The target is an RNA polymerase sigma-70 region 2 domain-containing protein from Deinococcus, or possibly one domain of it: MVSGSLHDCNDEVLRAFLVGGGQDLYLCVKVFSPLLFALAAHYRLAQPEEAIYLVFEEVRRQAACWEPSGLPAQLWIAGLARRRFETLGRAGSAA

The starting design is a 65-residue minibinder: LEGLSPGERDRYERRKRATMRWLTSAAKLARETHEKAVRDGPGPLAEMARLLHEDFVAMYGEVAA

Structure prediction before any mutation:
């Protein structure tokens, strides 16, 4: 139950978050944050928690684009995060 | 993470293993998505799936280390 449930039903978690108007943000964060923290570390972000918060805000803003994309929730969210983290990392961490 | 107990280190190790399983599954999904998208011709979906797959594979070493 533990490992399989984390990876199998991510579409349902994202859909519930989007349809409920953010009603279940806690569950959405719990499911997607491990991947998002790993991505943030990959891009060496100084403040990964703030970057991840911005990703979820962008997820809500682009909610209408998810279902037409045909992407699984994992890949769609990771794609949004990757673009933002890549930009944040390229702007540089001080130099 | 706000907790500072000795048990928090155990939690980090379990989270690390969960992240590795997540990466393995996500890399597989990204590769399959890329292969399907390429059949229909190149486009933004295929490029995004390709780039994600490369990131996930690179992250294996970062997470496993």
């Amino acid at each position: 139950m533990v490992s399989g449930s984390l990876h199998d039903c991510n579409d349902e978690v994202l859909r519930a978050f989007l349809v409920g108007g953010g009603q279940d943000l806690y569950l959405c964060v719990k499911v997607f944050s491990p991947l998002l923290f790993a991505l943030a570390a990959h891009y060496r972000l100084a403040q990964p928690e703030e970057a991840i918060y911005l990703v979820f805000e962008e997820v809500r803003r682009q909610a209408a684009c998810w279902e037409p994309s045909g992407l699984p929730a994992q890949l769609w969210i990771a794609g949004l995060a990757r673009r933002r983290f890549e930009t944040l990392g390229r702007a540089g961490s001080a130099a | 993470l706000e907790g500072l107990s000795p048990g928090e280190r155990d939690r980090y190790e379990r989270r690390k293993r969960a992240t590795m399983r997540w990466l393995t599954s996500a890399a597989k999904l990204a590769r399959e998505t890329h292969e399907k998208a390429v059949r229909d011709g190149p486009g933004p979906l295929a490029e995004m799936a390709r780039l994600l797959h490369e990131d996930f594979v690179a992250m294996y070493g970062e997470v496993a280390a």

The site is a largely helical surface with a hydrophobic middle. The binder's first helix rests W22 against target F32, L35 and Q74, and L29 and T33 against target L75. Its second helix places L45 and M48 on target loop residue L71, while L52, F56 and M59 cover the adjoining target helices. At a polar edge, binder D55 meets target Y43 and R82, and binder E62 meets target H42.

Every structure and every effect on binding here comes from a computational prediction, and none has been measured. Each trial makes substitutions in the best design so far, called the incumbent, and is compared with it. Target residues are always labelled as such; all others belong to the binder.

Trial 1 makes L52V/D55Y, and predicted binding is greatly reduced. In the incumbent, L52 nestles among target L75, A78, G79 and R82, while D55 forms a hydrogen bond with target Y43 and a salt bridge with target R82. The variant cannot be placed reliably, so its contacts are unknown. Valine has less reach than leucine, and tyrosine replaces a charge with a bulky ring; either could be responsible.

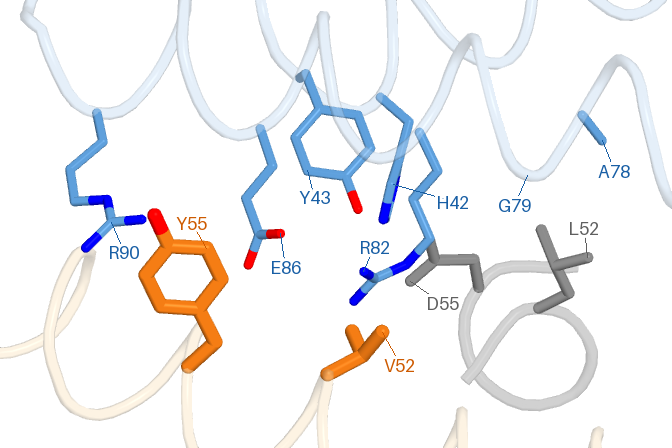
L52V/D55Y is overlaid on the incumbent's pose near target H42, Y43, A78, G79 and R82, with old side chains gray, new ones orange and target residues blue. The close-ups each come from a single predicted structure, whose polar contacts are dashed; the text goes by what most predictions agree on, which may be fewer bonds.

Trial 2, L23R/E62D, is predicted to bind much more weakly. L23 only grazes target L35, and E62 hydrogen-bonds to target H42. With no dependable bound structure for the variant, the explanation is an inference: arginine may bring a charge too near a hydrophobic surface, and the shorter aspartate may sit less comfortably beside the histidine.

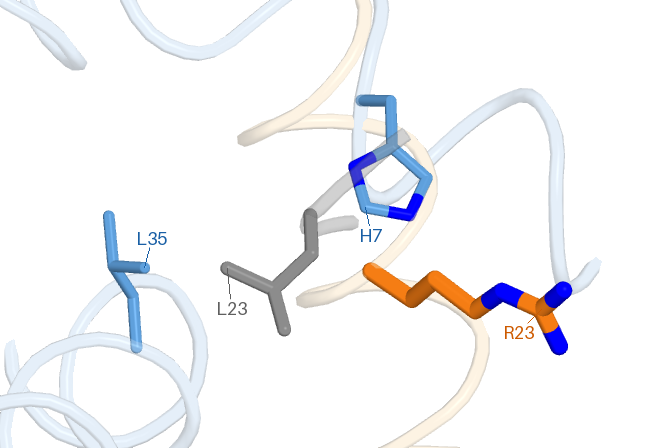
L23R is overlaid on the incumbent's pose beside target H7 and L35.

With R15L/L29E in trial 3, predicted binding is reduced. R15 hardly reaches target F37, whereas L29 lies against target P72 and L75. How the variant sits is uncertain, but L29E is the likelier cause. Burying a carboxylate against nonpolar side chains strips away its water and offers no hydrogen bonds in return.

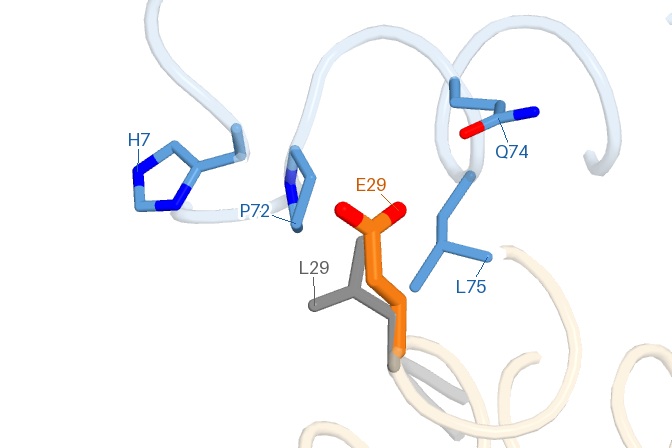
L29E is shown with target H7, P72, Q74 and L75.

Trial 4 introduces A26S/E62S and leaves predicted binding essentially unchanged. Where A26 brushes target Q74 and L75, serine makes a hydrogen bond to that glutamine. Meanwhile, position 62 lets go of target H42, and F56 loses its contact with target A78. The gain and losses may cancel, or each may matter little. The starting design remains the incumbent.

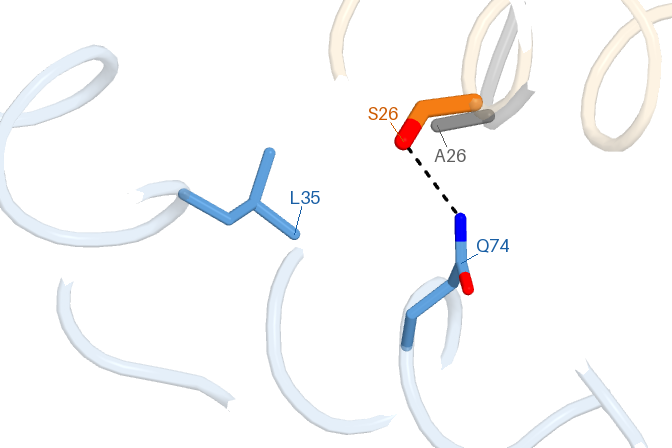
A26S is shown beside target L35 and Q74.

In trial 5, W22Y/A26E is predicted to bind more weakly. The incumbent's tryptophan spreads over target F32, L35 and Q74, with A26 a helical turn away. No trustworthy placement emerges for the variant. Tyrosine may fit that surface less well, or glutamate may be too polar for a position so close to target L75.

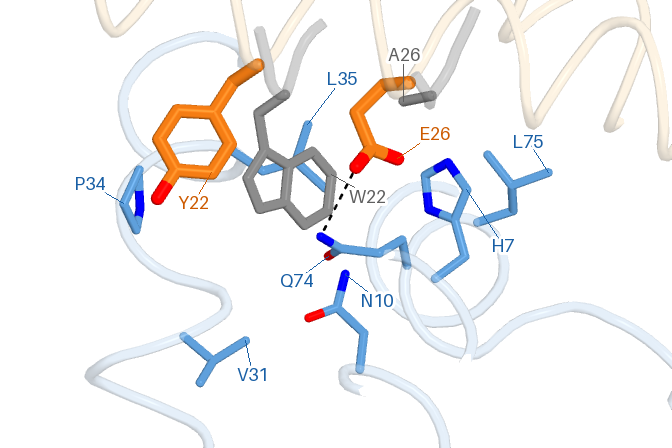
W22Y/A26E is shown with target residues including P34, L35, Q74 and L75.

Trial 6 tries A30L/L45M, and predicted binding is sharply reduced. Before the change, A30 just reaches target L75 and L45 leans on target L71. Both substitutions lengthen a side chain facing the target, so crowding is plausible, although the variant's position is too uncertain to show a clash.

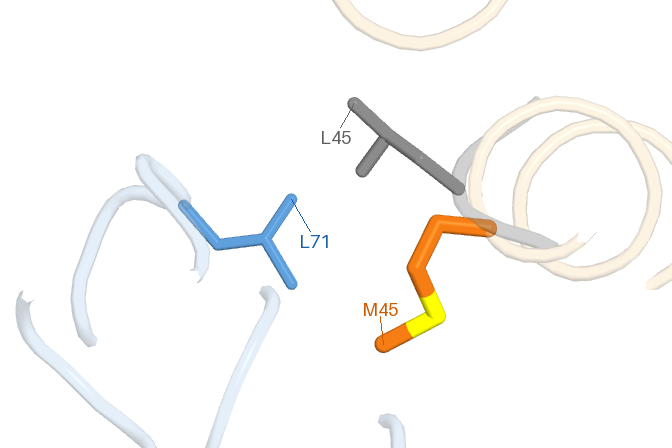
L45M is overlaid on the incumbent's pose next to target L71.

Trial 7 makes P42N/L45A, and predicted binding is greatly improved. P42, in the binder's loop, has no lasting contact with the target, but asparagine there hydrogen-bonds to the backbone of target S69. A45 still touches target L71 despite its smaller size. Elsewhere, T33 gains target P72, F56 shifts from target A78 to target L75, and E62 keeps only its hydrogen bond to target H42.

The new loop bond and the reduced bulk may both help the helices settle, but their contributions cannot be separated. This variant becomes the incumbent, and both substitutions are carried forward.

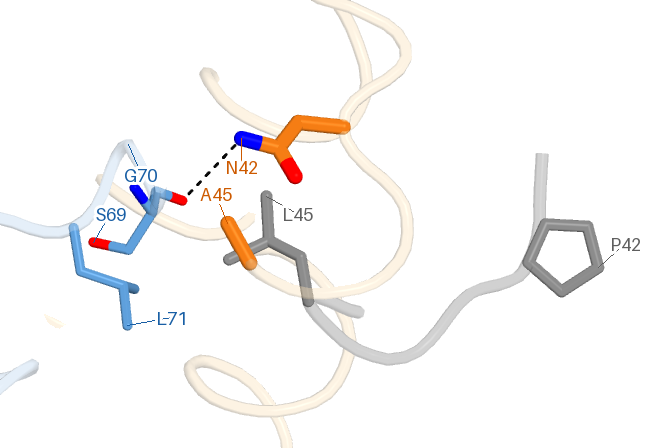
P42N/L45A is shown with target S69, G70 and L71.

Trial 8, N42D/E62W, is predicted to bind far more weakly. It alters the residues that hydrogen-bond to target S69 and H42, and yields no reliable complex. Aspartate resembles asparagine in shape, but its charged side chain cannot donate a hydrogen bond, which would matter if the partner is a backbone carbonyl. The large tryptophan could also be hard to accommodate.

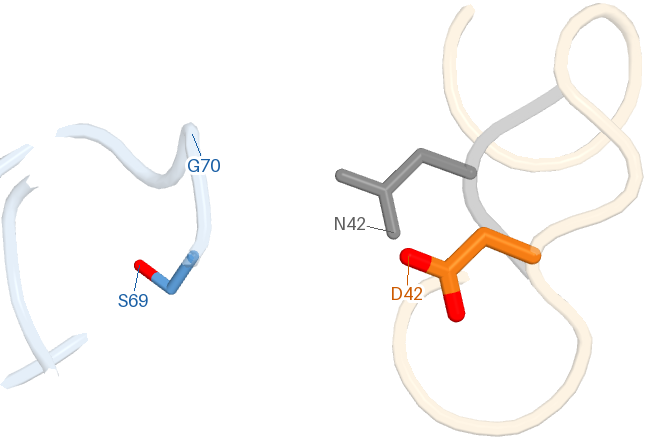
N42D is shown beside target S69 and G70.

With A30K/D55K in trial 9, predicted binding is greatly reduced. In this incumbent, A30 sits against target L75, and D55 pairs with target Y43 and R82. The variant's contacts cannot be assigned, but both lysines are chemically suspect. One brings length and charge to a close hydrophobic contact, and the other faces an arginine of like charge.

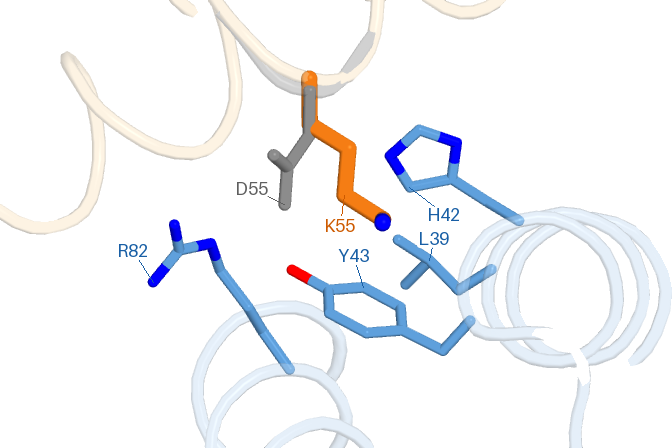
D55K is overlaid on the incumbent's pose among target L39, H42, Y43 and R82.

Trial 10 tests T19L/H34F, with predicted binding about the same. Neither original residue engages the target consistently. L19 merely skims target A38, and F34 finds no steady partner. Added hydrophobic surface seems to offer little when there is almost nothing to bury it against, and neither substitution is kept.

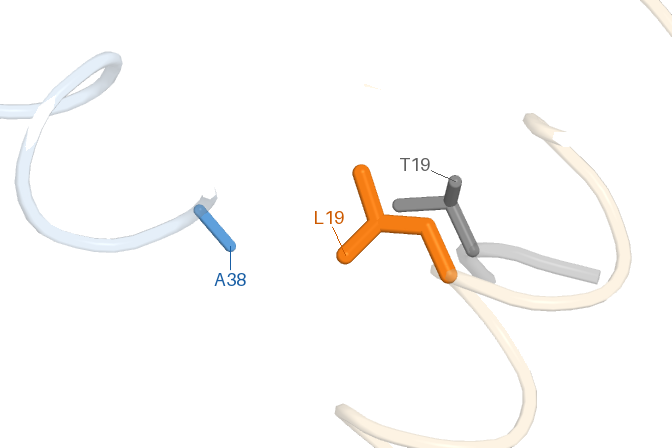
T19L is shown near target A38.

In trial 11, W22A/M48A leaves predicted binding roughly unchanged. Position 22 trades target L35 for target P34, while A26 picks up the leucine. Position 48 keeps target L71 but loses target G79. L51 also parts from target R82, and D55 loses its hydrogen bond to target Y43. That so much bulk can go suggests that neither large side chain is essential here. The incumbent stays.

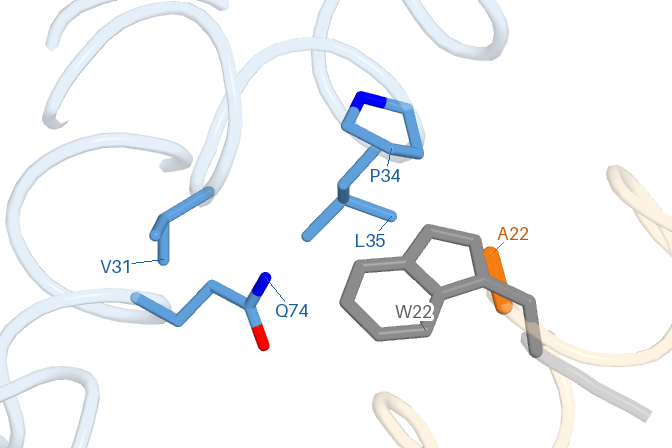
W22A is shown with target V31, P34, L35 and Q74.

Trial 12, W22L/A26V, is predicted to bind much more tightly. In the incumbent, W22 contacts target L35 and A26 only brushes target Q74. Afterwards, L22 covers target P34 and L35, and V26 joins it on that leucine. Medium-sized aliphatic side chains on successive turns may enclose this patch better than a large ring paired with a methyl group. Neither substitution is tested alone, so the credit belongs to the pair, and both pass into the new incumbent.

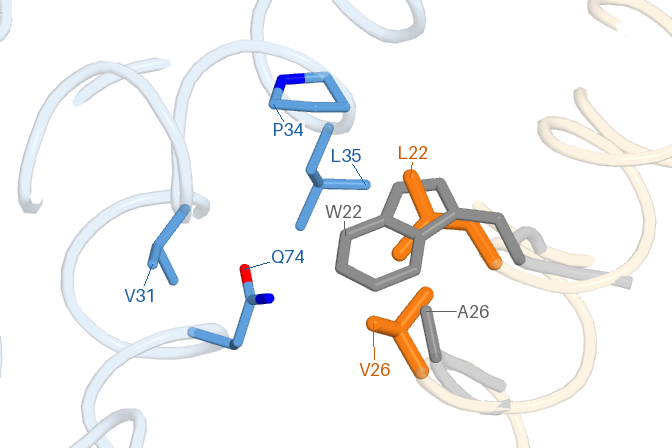
W22L/A26V is shown with target V31, P34, L35 and Q74.

Trial 13 makes K28E/D55I, and predicted binding is effectively unchanged. Position 28 stays out of the interface. Isoleucine gives up the hydrogen bond to target Y43 and the salt bridge to target R82, but lies against that arginine instead, while F56 regains target A78. Arginine has a nonpolar stem as well as a charged tip, so packing may compensate for the lost polar bonds. Neither substitution is retained.

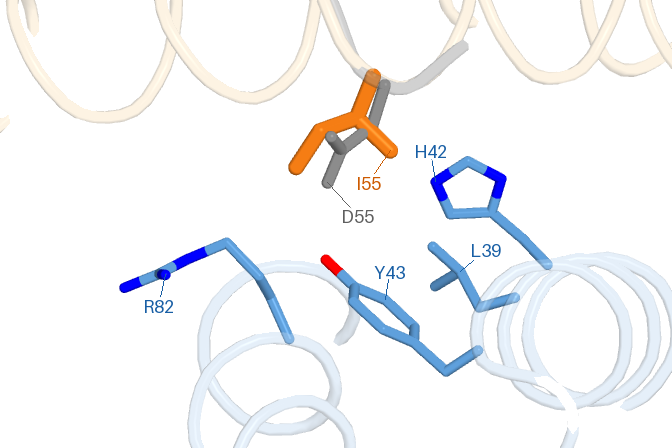
D55I is shown among target L39, H42, Y43 and R82.

With L22A/D55F in trial 14, predicted binding is reduced. Alanine loses the hold that L22 has on target P34 and L35. F55 replaces the aspartate's polar bonds with packing against target L39, H42, Y43 and R82. Although F56 gains target A78, L52 loses it, and M48 and L51 separate from target G79 and R82, respectively. The ring may lever the second helix away, or the loss at position 22 may be responsible. Alanine is tolerated there in trial 11, but with different neighbours and while still touching the target.

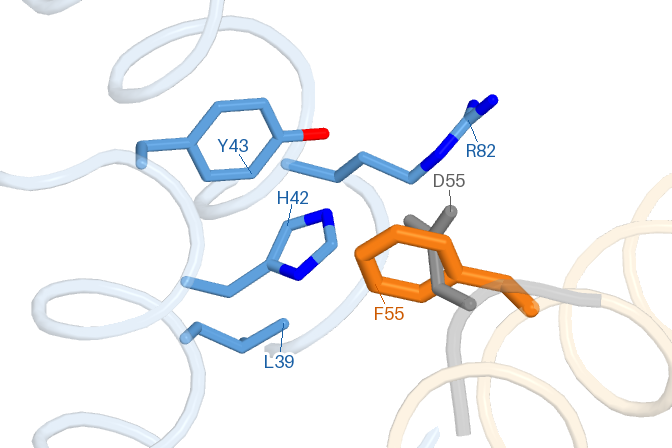
D55F is shown among target L39, H42, Y43 and R82.

Trial 15 introduces M59I/E62Q, and predicted binding holds about level. Isoleucine covers target A38, L39 and H42 just as methionine does, suggesting that this patch accepts more than one hydrophobic shape. Glutamine makes only glancing contact with target H42. As in trial 4, the hydrogen bond from E62 appears dispensable. The incumbent is kept.

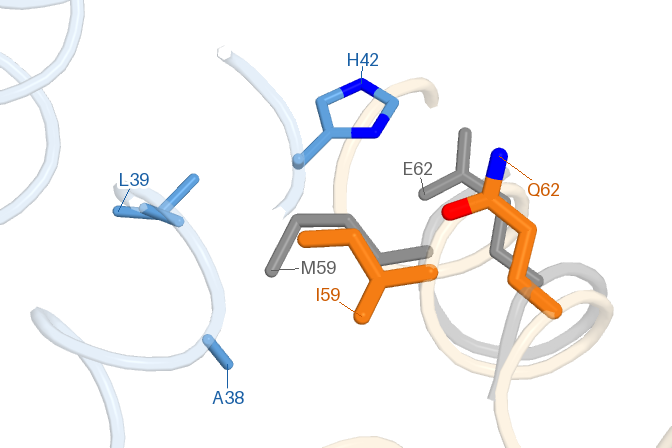
M59I/E62Q is shown with target A38, L39 and H42.

In trial 16, L29F/E62H is predicted to bind more weakly. Phenylalanine meets target H7, P72 and L75, the same partners as leucine, while H62 loses the hydrogen bond to target H42 and scarcely reaches it. Since other variants lose that bond without evident cost, the contacts do not readily explain the result. The rigid ring at position 29 may simply fit less well.

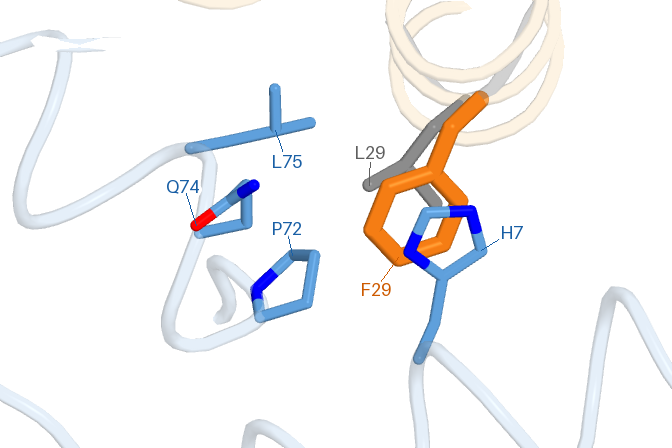
L29F is shown with target H7, P72, Q74 and L75.

Trial 17 tries K28R/L52I, and predicted binding is reduced. Position 28 has no steady partner before or after, which points toward position 52. Isoleucine retains target L75 and A78 but loses target G79 and R82. Elsewhere, L22 leaves target L35, F56 moves from target L75 to target L39, and D55 loses its bond to target Y43 while pressing against target R82. Isoleucine branches closer to the backbone than leucine does, which may be enough to disturb the fit.

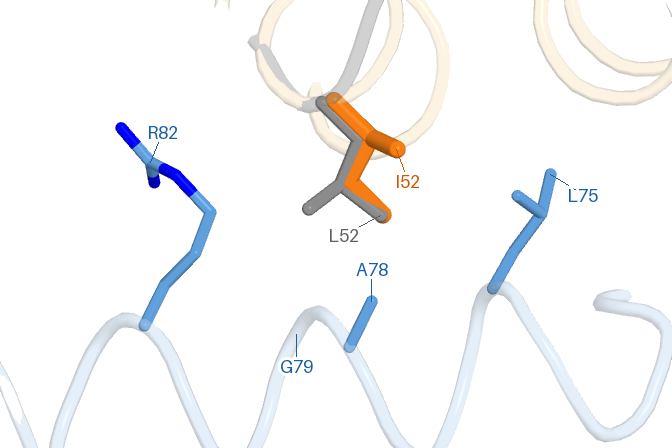
L52I is shown among target L75, A78, G79 and R82.

Trial 18, S25H/E32K, brings no appreciable change in predicted binding. Neither original residue holds a contact with the target, and H25 makes none either. K32 lightly touches target L6, while L29 slips off target H7. These positions appear peripheral, and the substitutions are not kept.

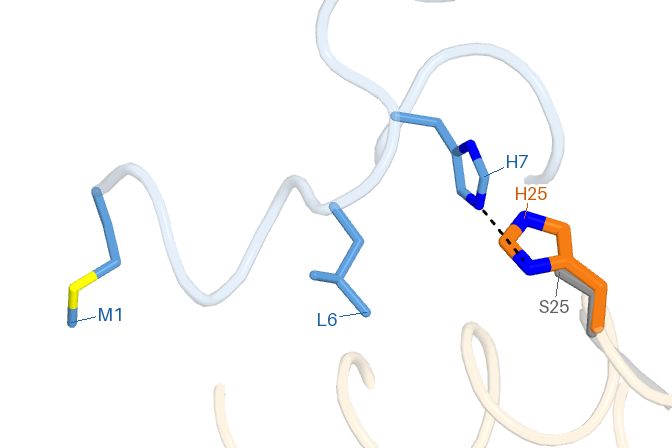
S25H is shown near target M1, L6 and H7.

The best design overall is the incumbent from trial 12, which carries W22L/A26V/P42N/L45A and is predicted to bind much more tightly than the start: LEGLSPGERDRYERRKRATMRLLTSVAKLARETHEKAVRDGNGPAAEMARLLHEDFVAMYGEVAA

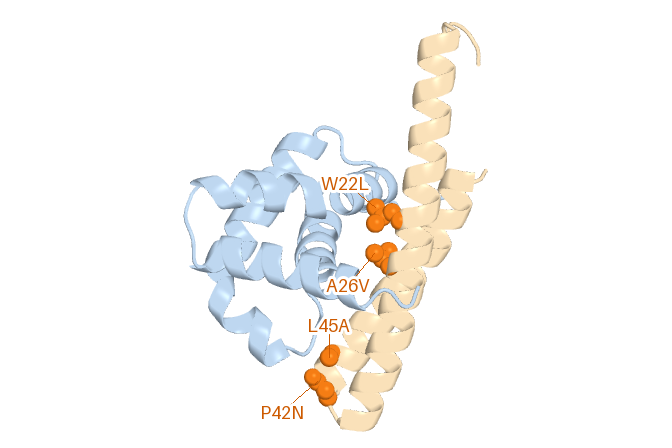
The whole final complex shows the target in pale blue and the binder in pale orange, with side chains that differ from the start as orange spheres.

Against this target, the predictions favor a closely fitted hydrophobic face. On the first helix, that means medium aliphatic residues, L22 and V26, around target L35, with L29, a small A30 and T33 over target L75. On the second, it means L52 reaching toward target G79 and R82, F56 spanning target L35 and L75, and methionine or isoleucine at position 59. Near the target's loop, the preferred combination is N42, bonded to the backbone of target S69, with a small A45 against target L71.

The polar edge appears more forgiving. Position 55 can meet target R82 with aspartate or isoleucine, and position 62 can do without its hydrogen bond. Because substitutions come in pairs, the warnings remain inferences, but the predictions argue against charge on the hydrophobic face, lysine opposite target R82, aspartate at 42, longer side chains at 30 and 45, aromatic rings at 29 and 55, and valine or isoleucine in place of L52.